# Shaping a nanobody against a DUF1330 protein

A lone histidine, on a strand near a helix, marks this site on a bacterial DUF1330 domain-containing protein. All structures and outcomes here are computed predictions, with no binding measured in the laboratory.

Target: MAAYIIFDVEVTKPEMADDYLKLANESLTPFQSKTIVHGGVVEVLEGDWEPERVVVVEFESMEQARQWYMSPAYTKAKDILRRAASCNVILIEGV

Starting nanobody: QVQLVESGGGLVQAGGSLRLSCTASGYTLGISIMAWYRQAPGKERELVAAITTGGSTDYADSVKGRFTISRDNTKNTVSLQMDSLKPEDTAVYYCNAVLENPMFGTTSDFWGQGTQVTVSS

Residues are numbered sequentially along each chain, without an antibody numbering scheme. Every change is to the nanobody, and each mutant is built from and compared with the incumbent, the best design so far.

## 1. What does Ser108→Ala do in CDR3?

The mutant ranks about the same, so the starting design stays. Serine hydrogen-bonds to the target's Asp18, while alanine only grazes Asp18 and Leu21. That bond seems dispensable here.

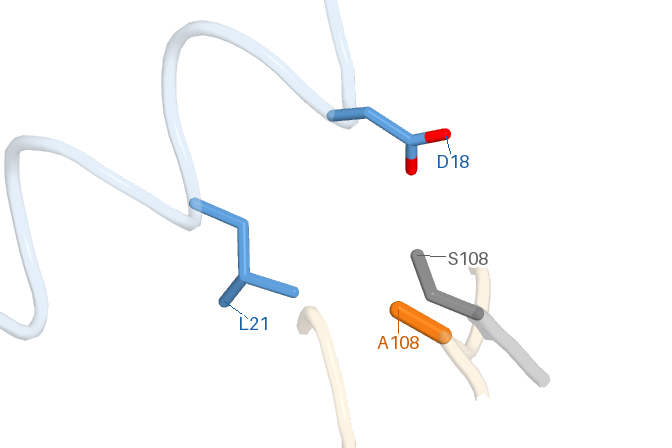
Ser108→Ala by target Asp18 and Leu21, with the old side chain gray, the new orange and the target's residues blue. Throughout, dashed lines are the polar contacts of just the one model drawn; the text goes by what most predictions agree on, which may be fewer bonds.

## 2. How does Glu100→Ile fare?

It ranks worse and is dropped. This CDR3 glutamate hydrogen-bonds to the target's His38, which isoleucine's hydrocarbon side chain cannot do. The mutant has no reliable placement, so blaming the lost bond is an inference.

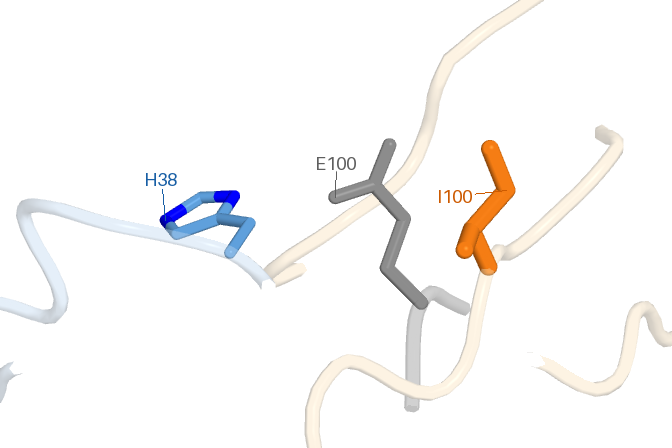
Glu100→Ile near target His38.

## 3. What follows from Tyr27→Ile in CDR1?

Binding is predicted to strengthen, and the mutant becomes the incumbent. Tyrosine rested against the target's Asn25, which isoleucine only brushes. However, the nanobody's Thr28 gains a hydrogen bond to Asn25's backbone and contact with target Thr29. Its Phe110 meets target Lys22, while its Leu99 loses packing against target Leu21. Removing the ring may let neighboring residues settle closer.

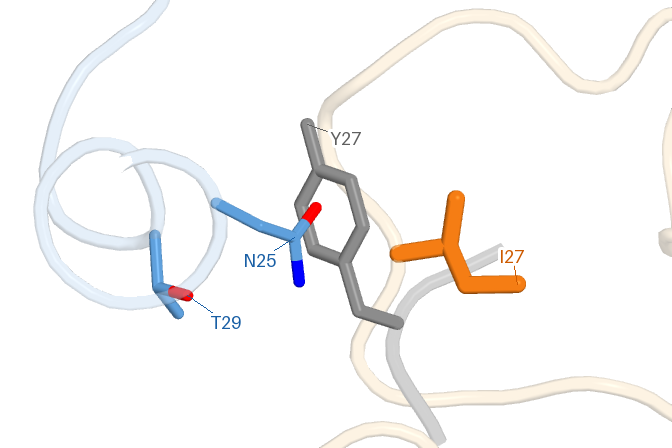
Tyr27→Ile with target Asn25 and Thr29.

## 4. What about Pro102→Arg with Ser108→Tyr?

The pair ranks far worse and is discarded. In CDR3, proline lay against the target's His38 and Val55, its backbone bonding to Arg53, and serine bonded to Asp18. Both replacements are much larger, but without a dependable pose neither can be singled out.

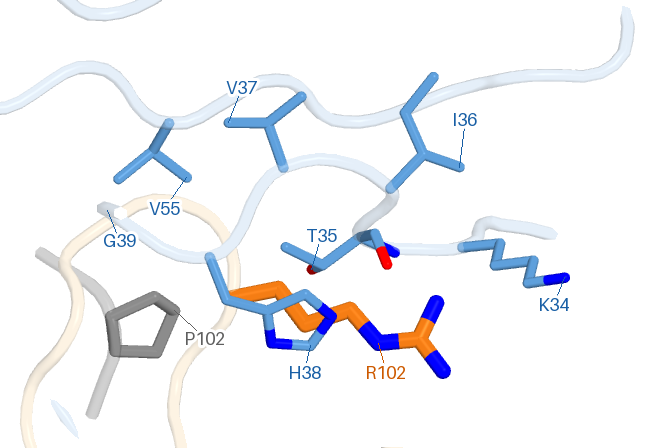
Pro102→Arg, laid onto the earlier design's pose, near target His38, Gly39 and Val55.

## 5. How does Phe110→Leu compare?

Predicted binding weakens, so phenylalanine stays. Its CDR3 ring lay against the target's Lys22, whereas leucine makes no lasting contact, perhaps for lack of reach. New packing of nanobody Leu29 on target Leu28, and nanobody Leu99 on target Leu21, apparently does not compensate.

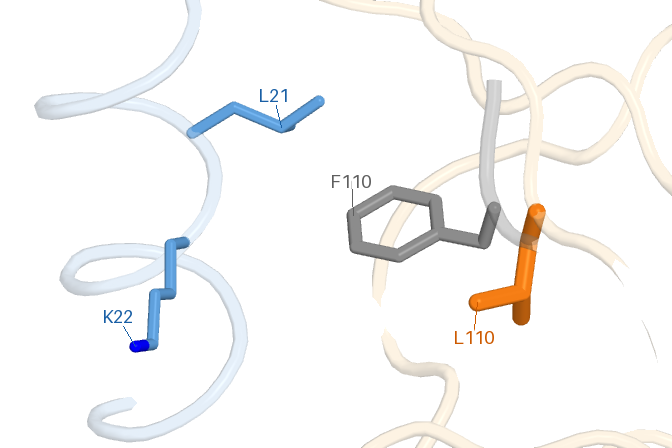
Phe110→Leu beside target Leu21 and Lys22.

## 6. What happens with Thr28→Trp?

This CDR1 mutant ranks worse and is set aside. Threonine hydrogen-bonded to the target's Asn25 through side chain and backbone, and touched its Leu28 and Thr29. Tryptophan keeps only the backbone bond and the Thr29 contact. The nanobody's Gly26 and Leu29 also lose their backbone bonds to Asn25, and Leu29 leaves target Leu21, suggesting that the bulky ring displaces the loop.

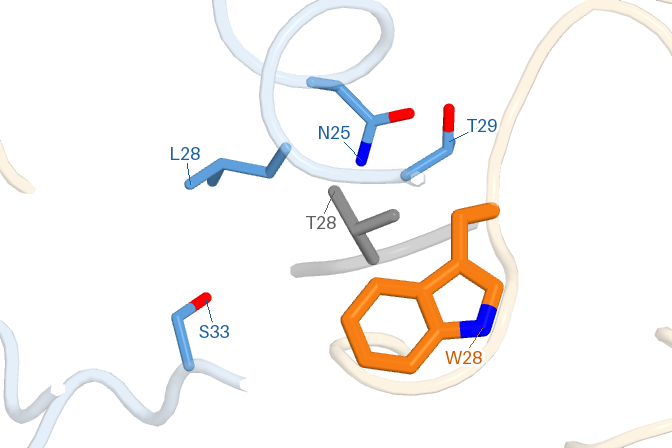
Thr28→Trp among target Asn25, Leu28, Thr29 and Ser33.

## 7. Where do Glu100→Asn and Ser108→Tyr lead?

Together they are predicted to weaken binding greatly, and neither is kept. The original side chains hydrogen-bonded to the target's His38 and Asp18, respectively. Asparagine is shorter and uncharged, and tyrosine is bulkier, but the mutant's uncertain placement leaves the cause open.

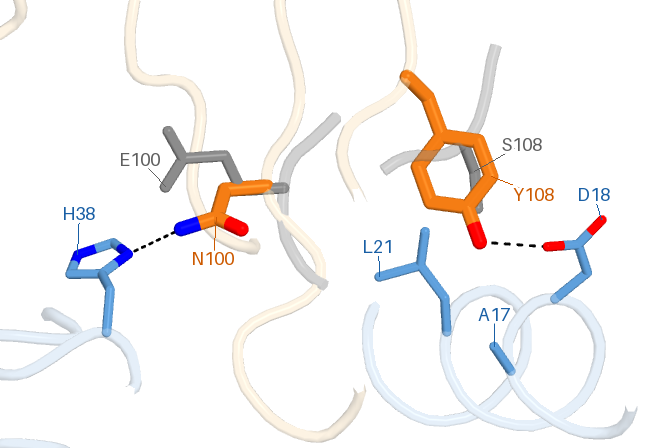
Glu100→Asn and Ser108→Tyr near target Ala17, Asp18, Leu21 and His38.

## 8. What is the effect of Leu99→Asn?

The mutant ranks far worse, with no trustworthy pose, and is rejected. This CDR3 leucine only skims the target's Leu21, so contacts hardly explain the drop. Its hydrophobic side chain may support the loop's shape in a way a polar amide cannot.

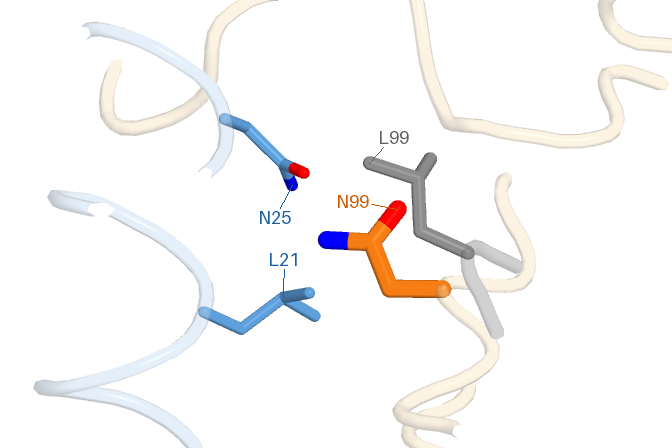
Leu99→Asn near target Leu21 and Asn25.

## 9. How do Thr28→His and Phe104→Val fare?

Predicted binding is much weaker, and the incumbent stands. Threonine bonded to the target's Asn25, while CDR3's phenylalanine filled a largely hydrophobic pocket of target Val11, Pro14, Met16, Ala17, Tyr20, Leu81 and Ala84. Histidine might crowd CDR1, or valine underfill the pocket, but no reliable pose emerges and the effects cannot be separated.

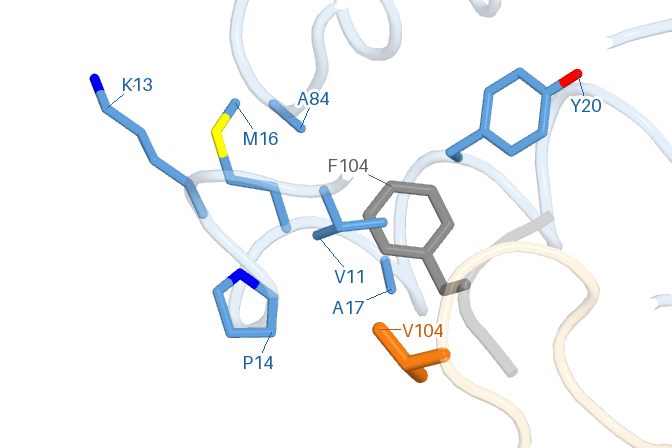
Phe104→Val among target Val11, Pro14, Met16, Ala17, Tyr20 and Ala84.

## 10. What comes of Asn101→Asp with Ser108→Gln?

This mutant ranks far worse, cannot be placed with confidence and is dropped. The CDR3 asparagine hydrogen-bonded to the backbone of target Ala17 and leaned on Leu21, while serine bonded to Asp18. Aspartate cannot donate to a backbone carbonyl and brings negative charge near Asp18, though glutamine could also be responsible.

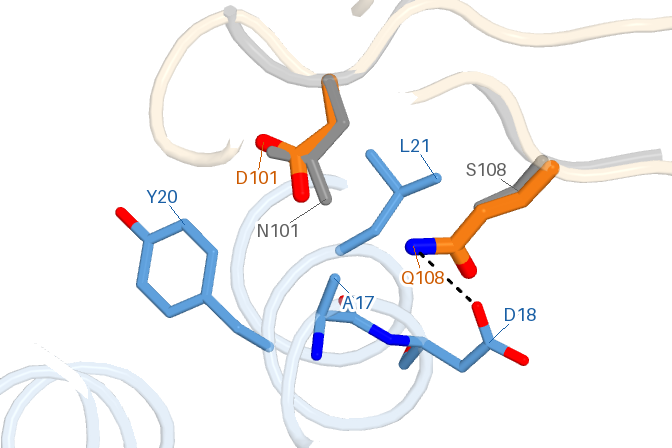
Asn101→Asp and Ser108→Gln by target Ala17, Asp18, Tyr20 and Leu21.

## 11. What does Ser108→Asn do?

It is predicted to weaken binding and is not retained. Asparagine preserves the hydrogen bond to target Asp18 and adds packing against Asp18 and Leu21, but the nanobody's Phe110 loses target Lys22. That loss may outweigh the local gains.

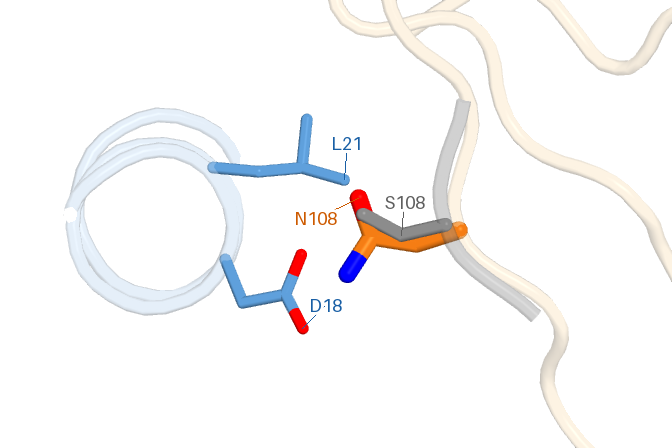
Ser108→Asn with target Asp18 and Leu21.

## 12. How does Pro102→Gly turn out?

Glycine ranks worse, so proline remains. The backbone still bonds to the target's Arg53 and now to His38 too, but packing against His38 and Val55 disappears, as does nanobody Phe110's contact with target Lys22. Proline probably supplies both a snug surface and a stiffer loop.

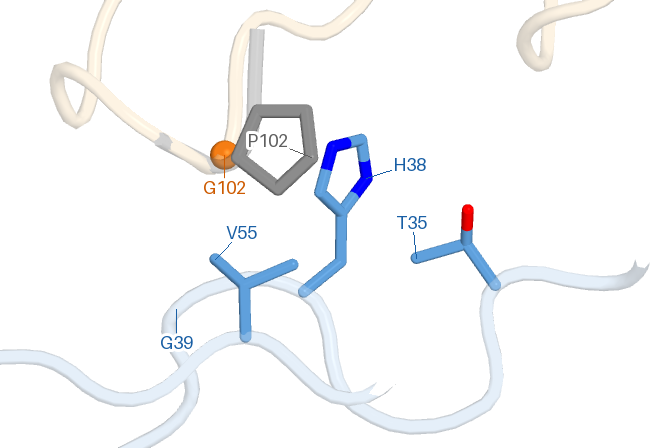
Pro102→Gly near target Thr35, His38, Gly39 and Val55.

## 13. And Ser108→Gly?

Predicted binding weakens sharply, no dependable pose is found, and serine stays. Glycine cannot make serine's bond to target Asp18, but alanine gave that up harmlessly in the starting design. Added backbone flexibility is a likelier cause.

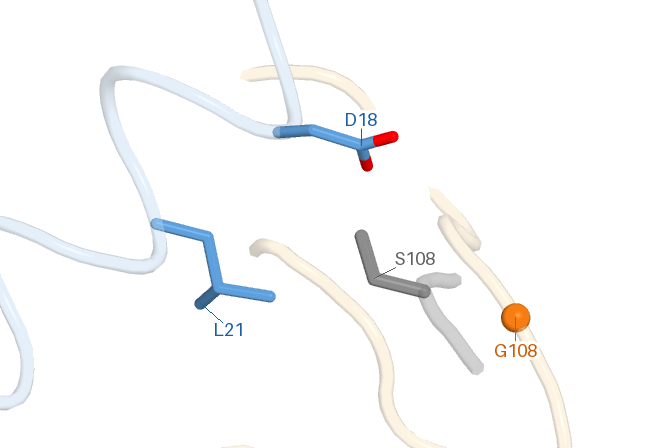
Ser108→Gly near target Asp18 and Leu21.

## 14. What does Ser108→Tyr do alone?

It ranks far worse and is discarded, again without a reliable pose. A rigid ring may not fit where serine met the target's Asp18. This change could by itself account for mutants 4 and 7, which therefore say little about their other changes.

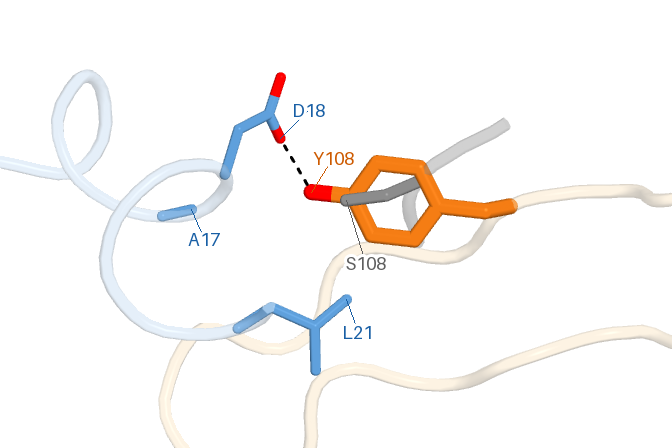
Ser108→Tyr near target Ala17, Asp18 and Leu21.

## 15. What about Gly30→Leu with Phe104→Trp?

The pair ranks better and becomes the incumbent. In CDR1, leucine reaches the target's His38, where glycine had no steady contact. Tryptophan keeps phenylalanine's pocket contacts and adds hydrogen bonding to the backbone of target Lys13 and Pro14, which its ring NH makes possible. Either change could carry the gain.

Elsewhere, the nanobody's Leu99 regains target Leu21 as its Leu29 lets go of it. Its Ser108 loses the bond to target Asp18, and its Phe110 leaves target Lys22.

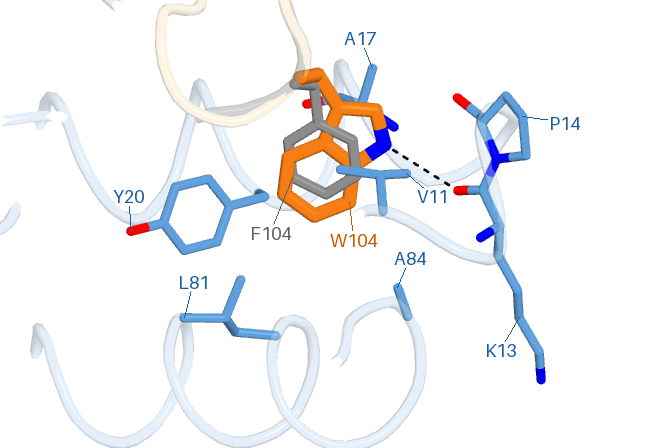
Phe104→Trp among target Val11, Lys13, Pro14, Tyr20, Leu81 and Ala84.

## 16. How does Ser108→Met compare?

Binding is predicted to strengthen, and methionine is carried forward. Serine by now only grazes the target's Asp18 and Leu21, whereas methionine lies against both and reaches Lys22. A flexible, nonpolar chain plausibly follows this helix better than a ring or amide, although those were tried in an earlier incumbent.

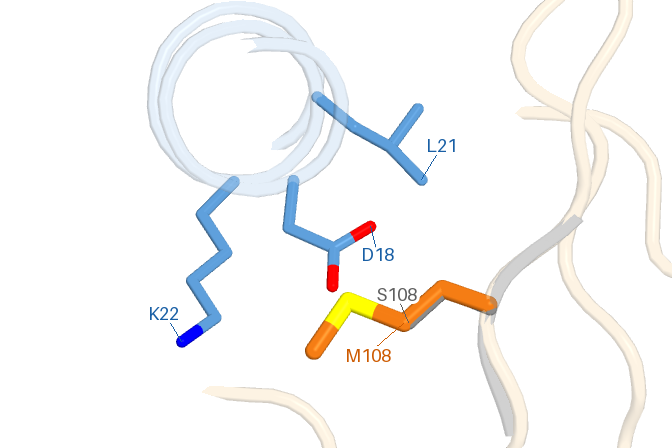
Ser108→Met along target Asp18, Leu21 and Lys22.

## 17. What follows from Thr28→Ala?

The mutant ranks better and takes over. Alanine gives up threonine's side-chain hydrogen bonding to the target's Asn25 but keeps the backbone bond and the packing on target Leu28 and Thr29. The contacts alone do not explain the gain, though a smaller side chain may sit more easily against the helix.

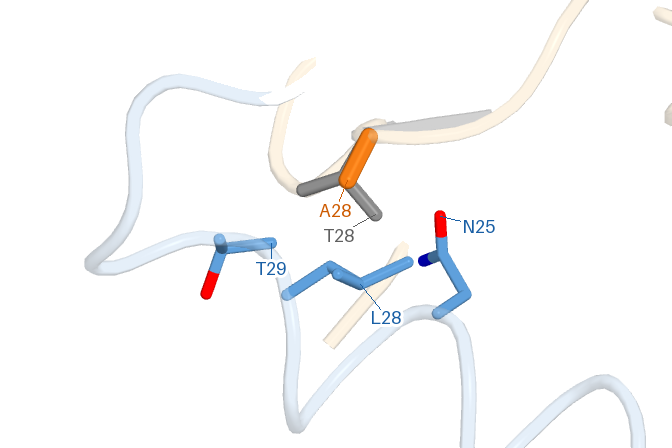
Thr28→Ala with target Asn25, Leu28 and Thr29.

## What does this target want from a binder?

The best design carries Tyr27→Ile, Thr28→Ala, Gly30→Leu, Phe104→Trp and Ser108→Met. It ranks far better than the start, and its interface is predicted with confidence.

Final nanobody: QVQLVESGGGLVQAGGSLRLSCTASGIALLISIMAWYRQAPGKERELVAAITTGGSTDYADSVKGRFTISRDNTKNTVSLQMDSLKPEDTAVYYCNAVLENPMWGTTMDFWGQGTQVTVSS

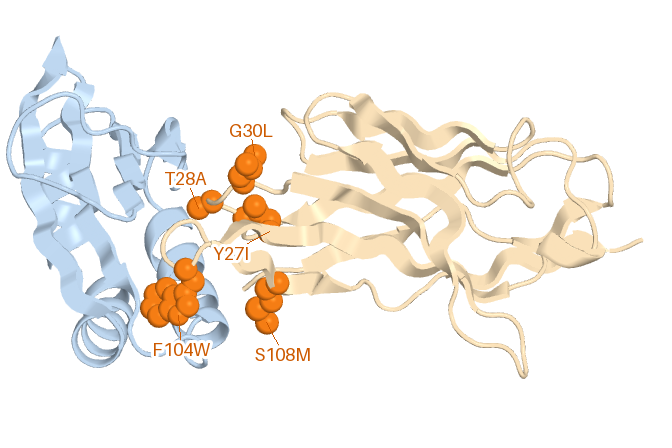
The final complex, with the target pale blue, the nanobody pale orange and side chains that differ from the start as orange spheres.

In CDR3, the predictions favor a large aromatic at 104, with tryptophan filling the pocket around target Tyr20. Beside it, Met103, never varied, lies against the target's Phe7, Val9, Tyr20, Val55 and Leu81. Pro102 suits target His38 and Val55, Asn101 bonds to target Ala17's backbone, and the nonpolar Leu99 and Met108 cover target Leu21. Glutamate at 100 is preferred to isoleucine, though its bond to His38 is not among the final contacts.

In CDR1, they favor isoleucine over tyrosine at 27 and a small residue at 28, with the backbones of Gly26, Ala28 and Leu29 bonding to target Asn25. Leu30 adds contact with target His38, though it was never tested alone.

The predictions argue against bulk at 28, asparagine at 99, glycine at 102, leucine at 110, and glycine, asparagine or tyrosine at 108. Overall, they favor close nonpolar packing and backbone hydrogen bonds on a well-supported loop.